Interviewer: The target is bacterial holo-[acyl-carrier-protein] synthase: MILGIGTDMTEIDRIRDSIARFGDRFLHRIFTPGEIAYCLRKRASEESFAARFAAKEAAAKALGTGISRGISWQEIEVRRQPGERPTIHFTGRAAERAVAMGIAAAHLSLTHTRGMALATVIVEGPGC

The starting nanobody, numbered sequentially, is: QLQLVESGGGLVQPGGSLRLSCEASGSVSGIYITAWYRQAPGKQRELVAWISSGGRINYADSVKGRFTISRDNAKNTVYLQMNSLRPEDTAIYYCAAAKLTDRGFRLHWGKGTPVTVSS

Folding the sequences together gives this model.
């Protein structure tokens, strides 16, 4: 049973401008060390950052909270192994919310085109 | 592979007590939340209590003051002490755990242990 869904779009230029304006302060406030390391290895790093920004917003919407009420950006993490689909992970208060909802699994899809990054997160309860 | 096995359920009279155990085996490293849920016939599964690896604890309002969750890390076991049991506590009780993996957020579920509270 689907317990929540969230979608978010982020302008890549917004992320580029935030990095240019605030540098490491912006990156470390929003992204985990693992996300930063991954994105900086990519040729178009701003696209990867924008996708992860959108994923964190989409996840927070799927949890029904938004980024607030004790859930931080760092508690929602996008990971990607070489050759595999991206995955979404909850820790801290985000994980506590997911447990309270009875979430058995979270799923993530990412895409980007024409200056926009899009993320969709679905959270589901126990299956059969 | 993480496996969770619940035990300690059974038939008990109103006002009685039971202690449920959830023993984790297999790939137990990285468990950071363990929770008890319950499901009465015809009802949705509901959270009863959880305990985090950092020691944070939460209870559903309906069980506060009567139920206590605790952990024995040496035995990889989480307990639910259920006191002052009522007929409305009748349900199948499930243990679930969240563990850190590279596969995304996922709860791992036990098969459940039945609890019946009746005269």
């Amino acid at each position: 049973m689907i317990l929540g869904i969230g979608t978010d779009m982020t302008e890549i230029d917004r992320i580029r401008d935030s990095i240019a304006r605030f540098g490491d302060r912006f990156l470390h406030r929003i992204f985990t060390p693992g996300e930063i390391a991954y994105c900086l290895r990519k040729r178009a790093s701003e696209e990867s950052f924008a996708a992860r920004f959108a994923a964190k917003e989409a996840a927070a919407k799927a949890l029904g909270t938004g980024i607030s009420r004790g859930i931080s950006w760092q508690e929602i993490e996008v990971r990607r192994q070489p050759g595999e689909r991206p995955t979404i992970h909850f820790t801290g208060r985000a994980a506590e919310r997911a447990v309270a909802m009875g979430i058995a699994a979270a799923h993530l899809s990412l895409t980007h085109t024409r200056g926009m990054a899009l993320a969709t997160v679905i959270v589901e309860g126990p299956g059969c | 592979q993480l496996q969770l096995v619940e035990s300690g359920g059974g038939l008990v009279q109103p006002g009685g007590s039971l202690r449920l155990s959830c023993e984790a085996s297999g790939s137990v490293s990285g468990i950071y939340i363990t929770a008890w849920y319950r499901q009465a016939p015809g009802k949705q599964r509901e959270l009863v209590a959880w305990i985090s690896s950092g020691g944070r604890i939460n209870y559903a309002d309906s069980v506060k003051g009567r139920f206590t969750i605790s952990r024995d890390n040496a035995k990889n076991t989480v307990y639910l002490q259920m006191n002052s049991l009522r007929p409305e506590d009748t349900a199948i009780y499930y243990c679930a755990a969240a563990k850190l993996t590279d596969r995304g957020f996922r709860l791992h579920w036990g098969k459940g242990t039945p609890v019946t509270v009746s005269s």

Designer: All structures and binding effects here are computed predictions rather than laboratory measurements.

Interviewer: Is the variant with D102→E and L107→V worse at binding than the start?

Designer: Yes, it is predicted to be far worse. In the binder's CDR3, L107 rests against target I103 and A104 and forms a backbone hydrogen bond with A104, while D102 only grazes the target. The variant has no reliable modelled placement, and neither mutation can be blamed alone.

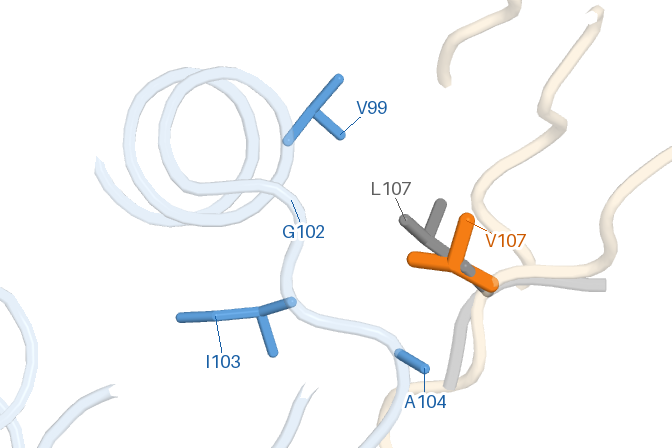
L107→V, with the old side chain gray, the new one orange, and target V99, G102, I103 and A104 blue. These views use one predicted model apiece and draw its polar contacts as dashes; a bond that most other predictions lack is treated as absent in the text.

Interviewer: Could Y32→F boost binding?

Designer: No, predicted binding stays level. This CDR1 residue loses its hydrogen bond to the target's F90 backbone but still touches target A95, which binder F105 now also reaches. The hydroxyl seems dispensable, though Y32 stays at this step.

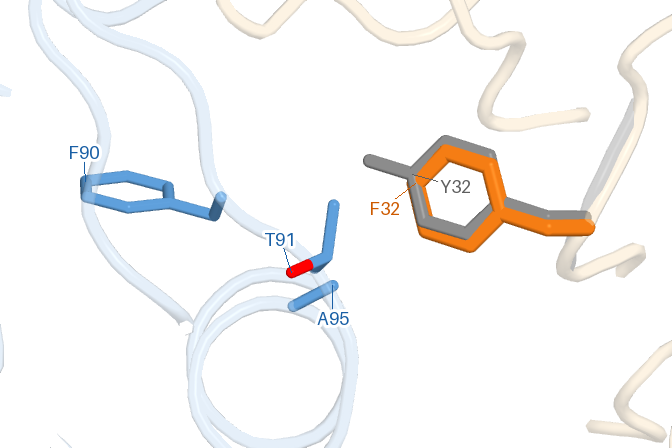
Y32→F beside target F90, T91 and A95.

Interviewer: Verdict on F105→V?

Designer: Strongly detrimental in the prediction. CDR3's F105 lies against target F90, A98 and I103, and its backbone pairs with target I88 and A106. Valine yields no dependable complex, perhaps because it is too small to cover that hydrophobic patch.

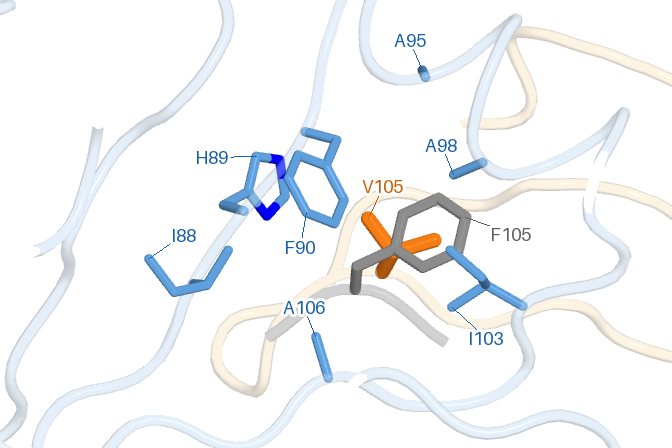
F105→V among target F90, A98 and I103.

Interviewer: If the binder carried L107→D, would binding get stronger?

Designer: No, it is expected to weaken sharply, with no trustworthy binding geometry. Aspartate would put a charge where leucine meets the target's nonpolar I103 and A104, and stripping water from that charge is probably costly.

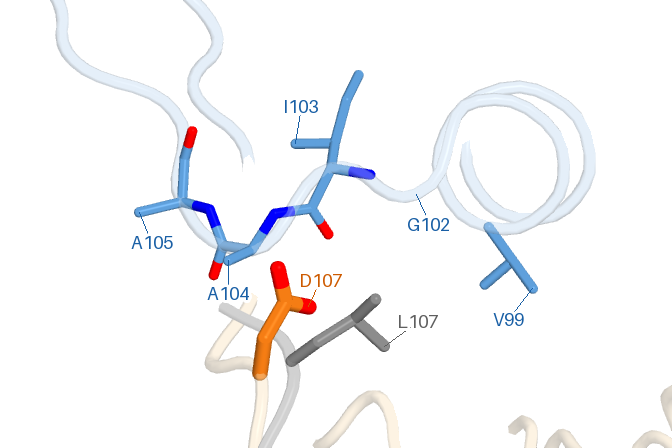
L107→D laid onto the earlier design's pose, near target I103 and A104.

Interviewer: Is F105→I favourable or unfavourable?

Designer: Very unfavourable, as computed, and the binding arrangement is again uncertain. Isoleucine is hydrophobic too, so the patch around target F90 and I103 seems to need more, probably a broad aromatic face.

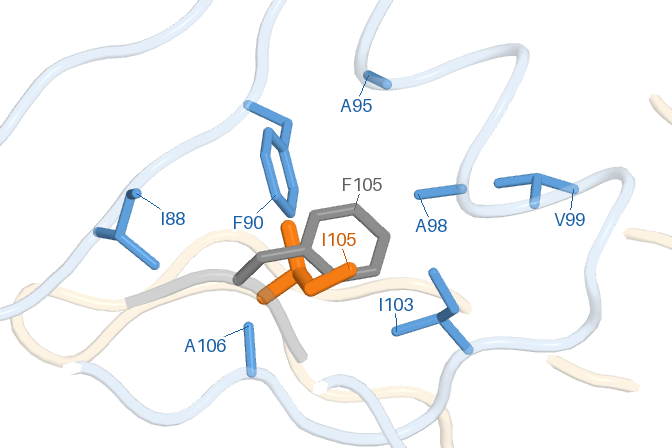
F105→I among target F90, A98 and I103.

Interviewer: Is the variant with I33→V and L107→R worse than the best design so far?

Designer: Yes, predicted binding is much worse, so the start still leads. CDR1's I33 touches A95, E96 and V99 on a target helix. The pair shortens that side chain and brings charge to binder position 107. No convincing complex emerges, and this step cannot separate the two effects.

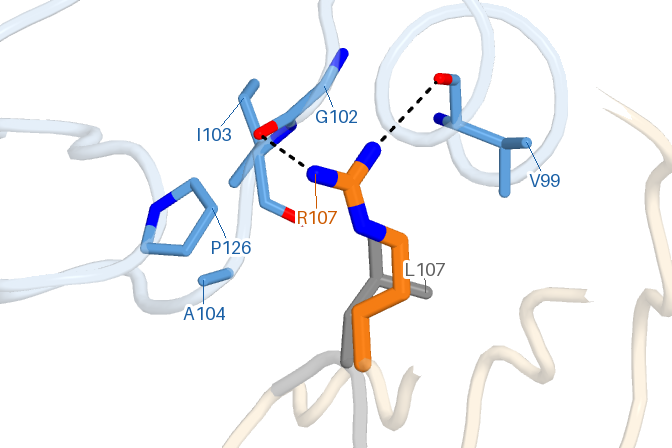
L107→R near target I103, A104 and P126.

Interviewer: Could F105→W boost binding?

Designer: Yes, a large boost is predicted, making this the best design so far. Tryptophan keeps phenylalanine's contacts, extends to target A95, V99, A105 and A106, and hydrogen-bonds to the target's I103 backbone. The larger ring plausibly fills the space between helix and strands, while its NH supplies a donor that phenylalanine, valine and isoleucine side chains lack.

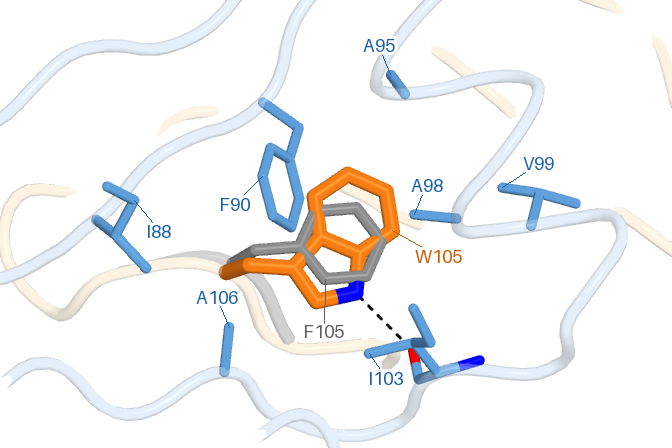
F105→W among target F90, A95, V99, I103 and A106.

Interviewer: Verdict on adding I33→V alone?

Designer: Highly detrimental to predicted binding. Isoleucine spans target A95, E96 and V99, whereas valine reaches only V99. Binder Y37 gains contact with V99, but that apparently cannot replace the helix coverage one extra carbon provides.

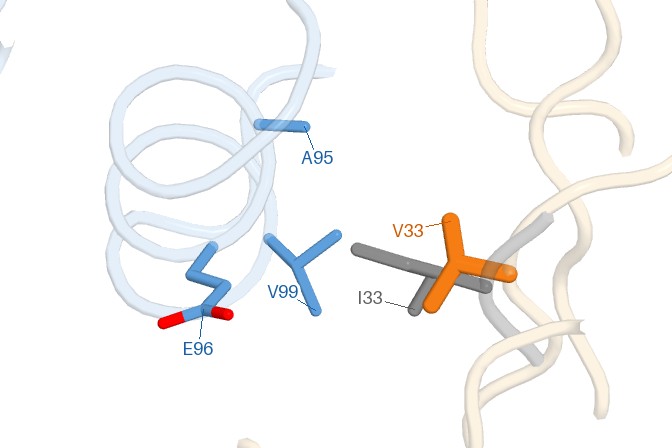
I33→V against target A95, E96 and V99.

Interviewer: With L100→N and R103→H, would binding get stronger?

Designer: Yes, modelled binding strengthens, and both CDR3 mutations carry forward. Leucine only brushes target T91, while asparagine sits against target H89 and hydrogen-bonds to the F90 backbone. Binder position 103 stays peripheral, shifting from target T87 and H89 to E84 and T87. Meanwhile, binder W105 loses its contacts with target A105 and A106. The new hydrogen bond may explain the gain, but neither mutation is tested alone.

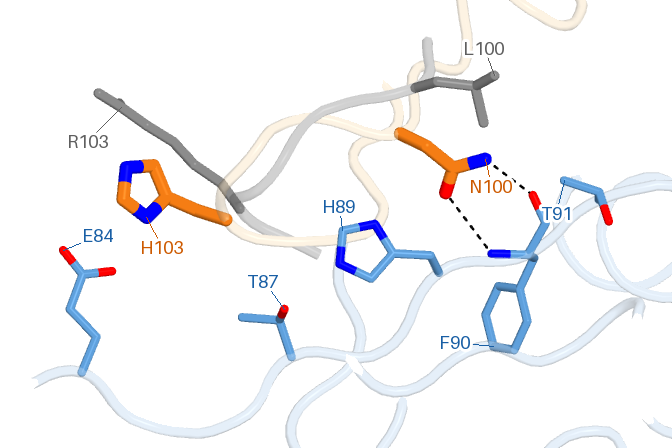
L100→N and R103→H near target E84, T87, H89, F90 and T91.

Interviewer: Is N100→Y favourable or unfavourable?

Designer: Unfavourable, by prediction. Tyrosine leans on target T91, giving up the H89 contact and F90 hydrogen bond. Binder Y32 switches its hydrogen bond from target G92 to F90, binder D102 gains a salt bridge with target R79, and binder W105 regains target A105. These apparently fail to compensate, so N100 stays.

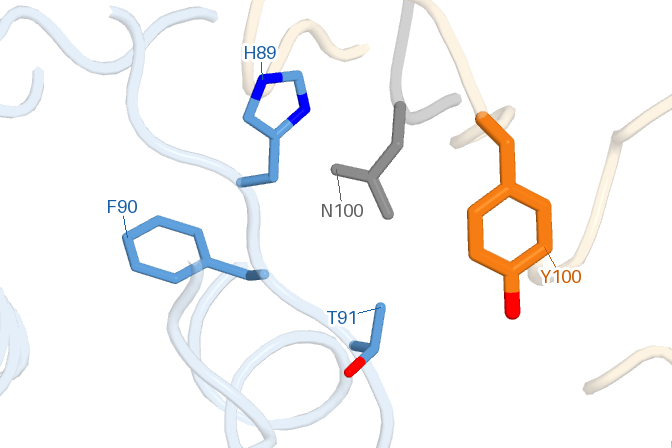
N100→Y beside target H89, F90 and T91.

Interviewer: Is the R56→N variant worse than the best design so far?

Designer: No, they are predicted to be comparable, and R56 stays. This CDR2 arginine forms a salt bridge with target E96 but also sits near the positive target R93. Asparagine makes no lasting contact, so losing attraction and repulsion together may roughly cancel out.

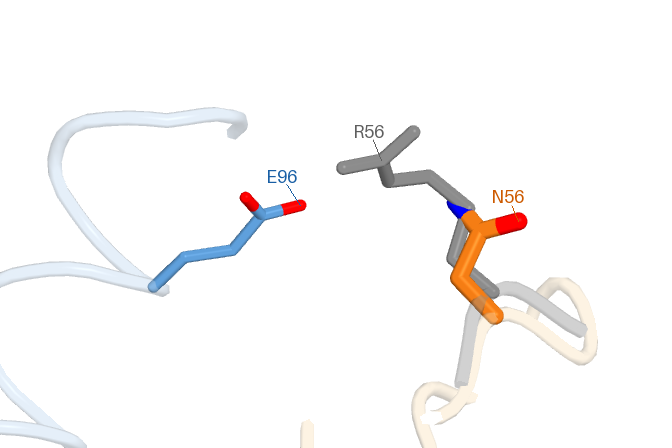
R56→N near target E96.

Interviewer: Could Y32→L boost binding?

Designer: Yes, computed binding improves, and leucine is kept. Tyrosine here touches target T91 and A95 and hydrogen-bonds to the G92 backbone, whereas leucine merely skims target F90 and A95. The contacts do not explain this gain.

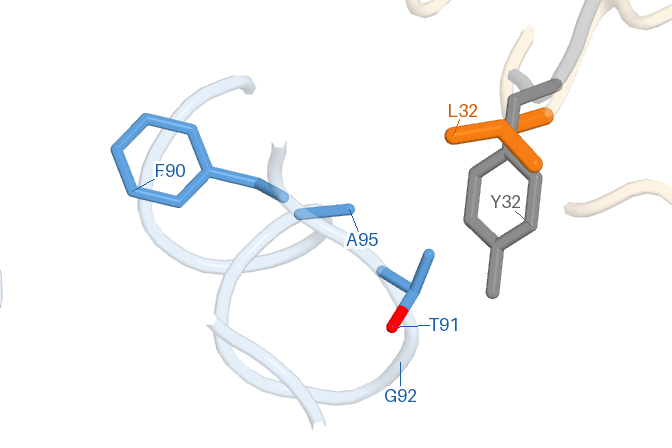
Y32→L beside target F90, T91, G92 and A95.

Interviewer: Verdict on N100→S?

Designer: Detrimental, as modelled, so asparagine remains. Serine still touches target H89 and even hydrogen-bonds to it, but loses the bond to the F90 backbone. Tyrosine loses that bond too, suggesting that asparagine's amide has the reach this spot needs.

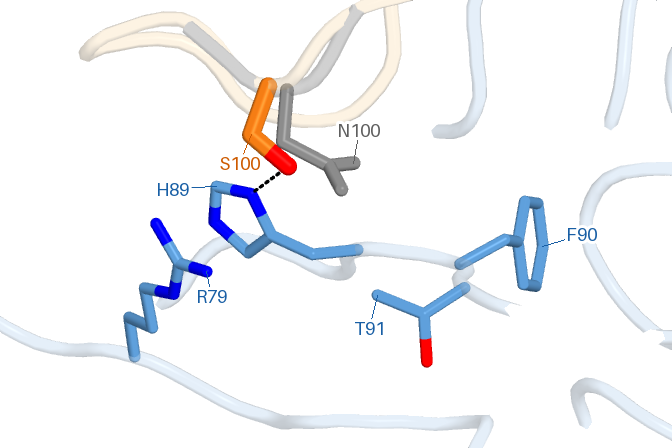
N100→S beside target H89 and F90.

Interviewer: If the binder carried L107→Y, would binding get stronger?

Designer: No, it is predicted to weaken greatly. Tyrosine keeps leucine's contacts with target G102, I103 and A104 and adds V99. However, the binder's framework residues Y37 and L47 lose their respective contacts with target G102 and A100. The bulkier ring may nudge the framework away.

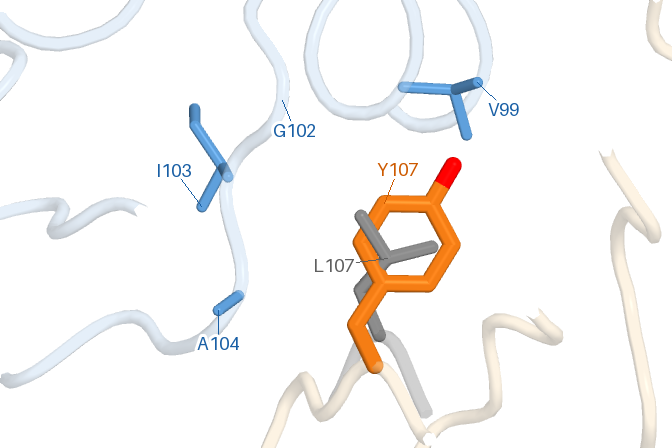
L107→Y against target V99, G102, I103 and A104.

Interviewer: Is W50→Y favourable or unfavourable?

Designer: Neither; the prediction looks neutral, and W50 stays. Either ring at this CDR2 position covers target E96 and V99. Tyrosine adds a hydrogen bond to E96, perhaps worth little because water competes for it.

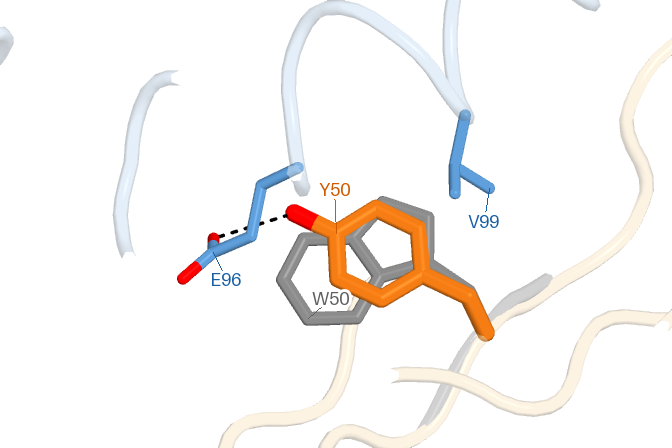
W50→Y against target E96 and V99.

Interviewer: Which design is best overall?

Designer: The one carrying Y32→L, L100→N, R103→H and F105→W, predicted to bind far better than the start, with a confidently modelled interface: QLQLVESGGGLVQPGGSLRLSCEASGSVSGILITAWYRQAPGKQRELVAWISSGGRINYADSVKGRFTISRDNAKNTVYLQMNSLRPEDTAIYYCAAAKNTDHGWRLHWGKGTPVTVSS

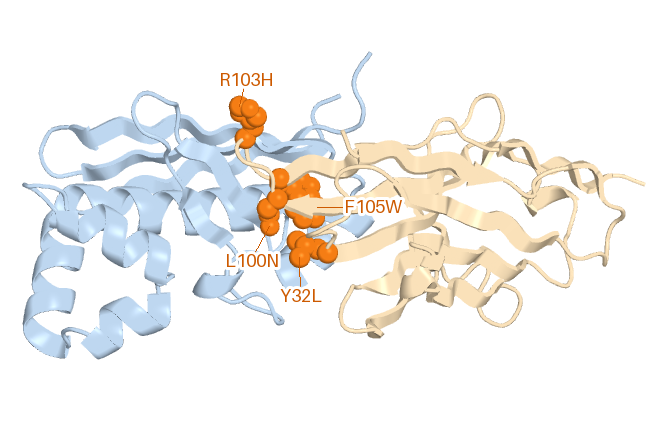
The final complex, with the target pale blue, the binder pale orange, and side chains that differ from the start as orange spheres.

Interviewer: What does this target want from a binder?

Designer: The predictions favour a CDR3 that pairs its backbone with the target's strands. It carries tryptophan at 105 for the hydrophobic patch, leucine at 107 against target I103 and A104, and asparagine at 100 to reach the target's F90 backbone. The target helix is best covered by isoleucine at binder position 33, alongside framework Y37 and L47 and either tryptophan or tyrosine at 50. Leucine is favoured over tyrosine at binder position 32, while the salt bridge from 56 appears optional.

They disfavour valine or isoleucine at binder position 105, charge or a bulky ring at 107, shortening 33, and serine or tyrosine in place of N100.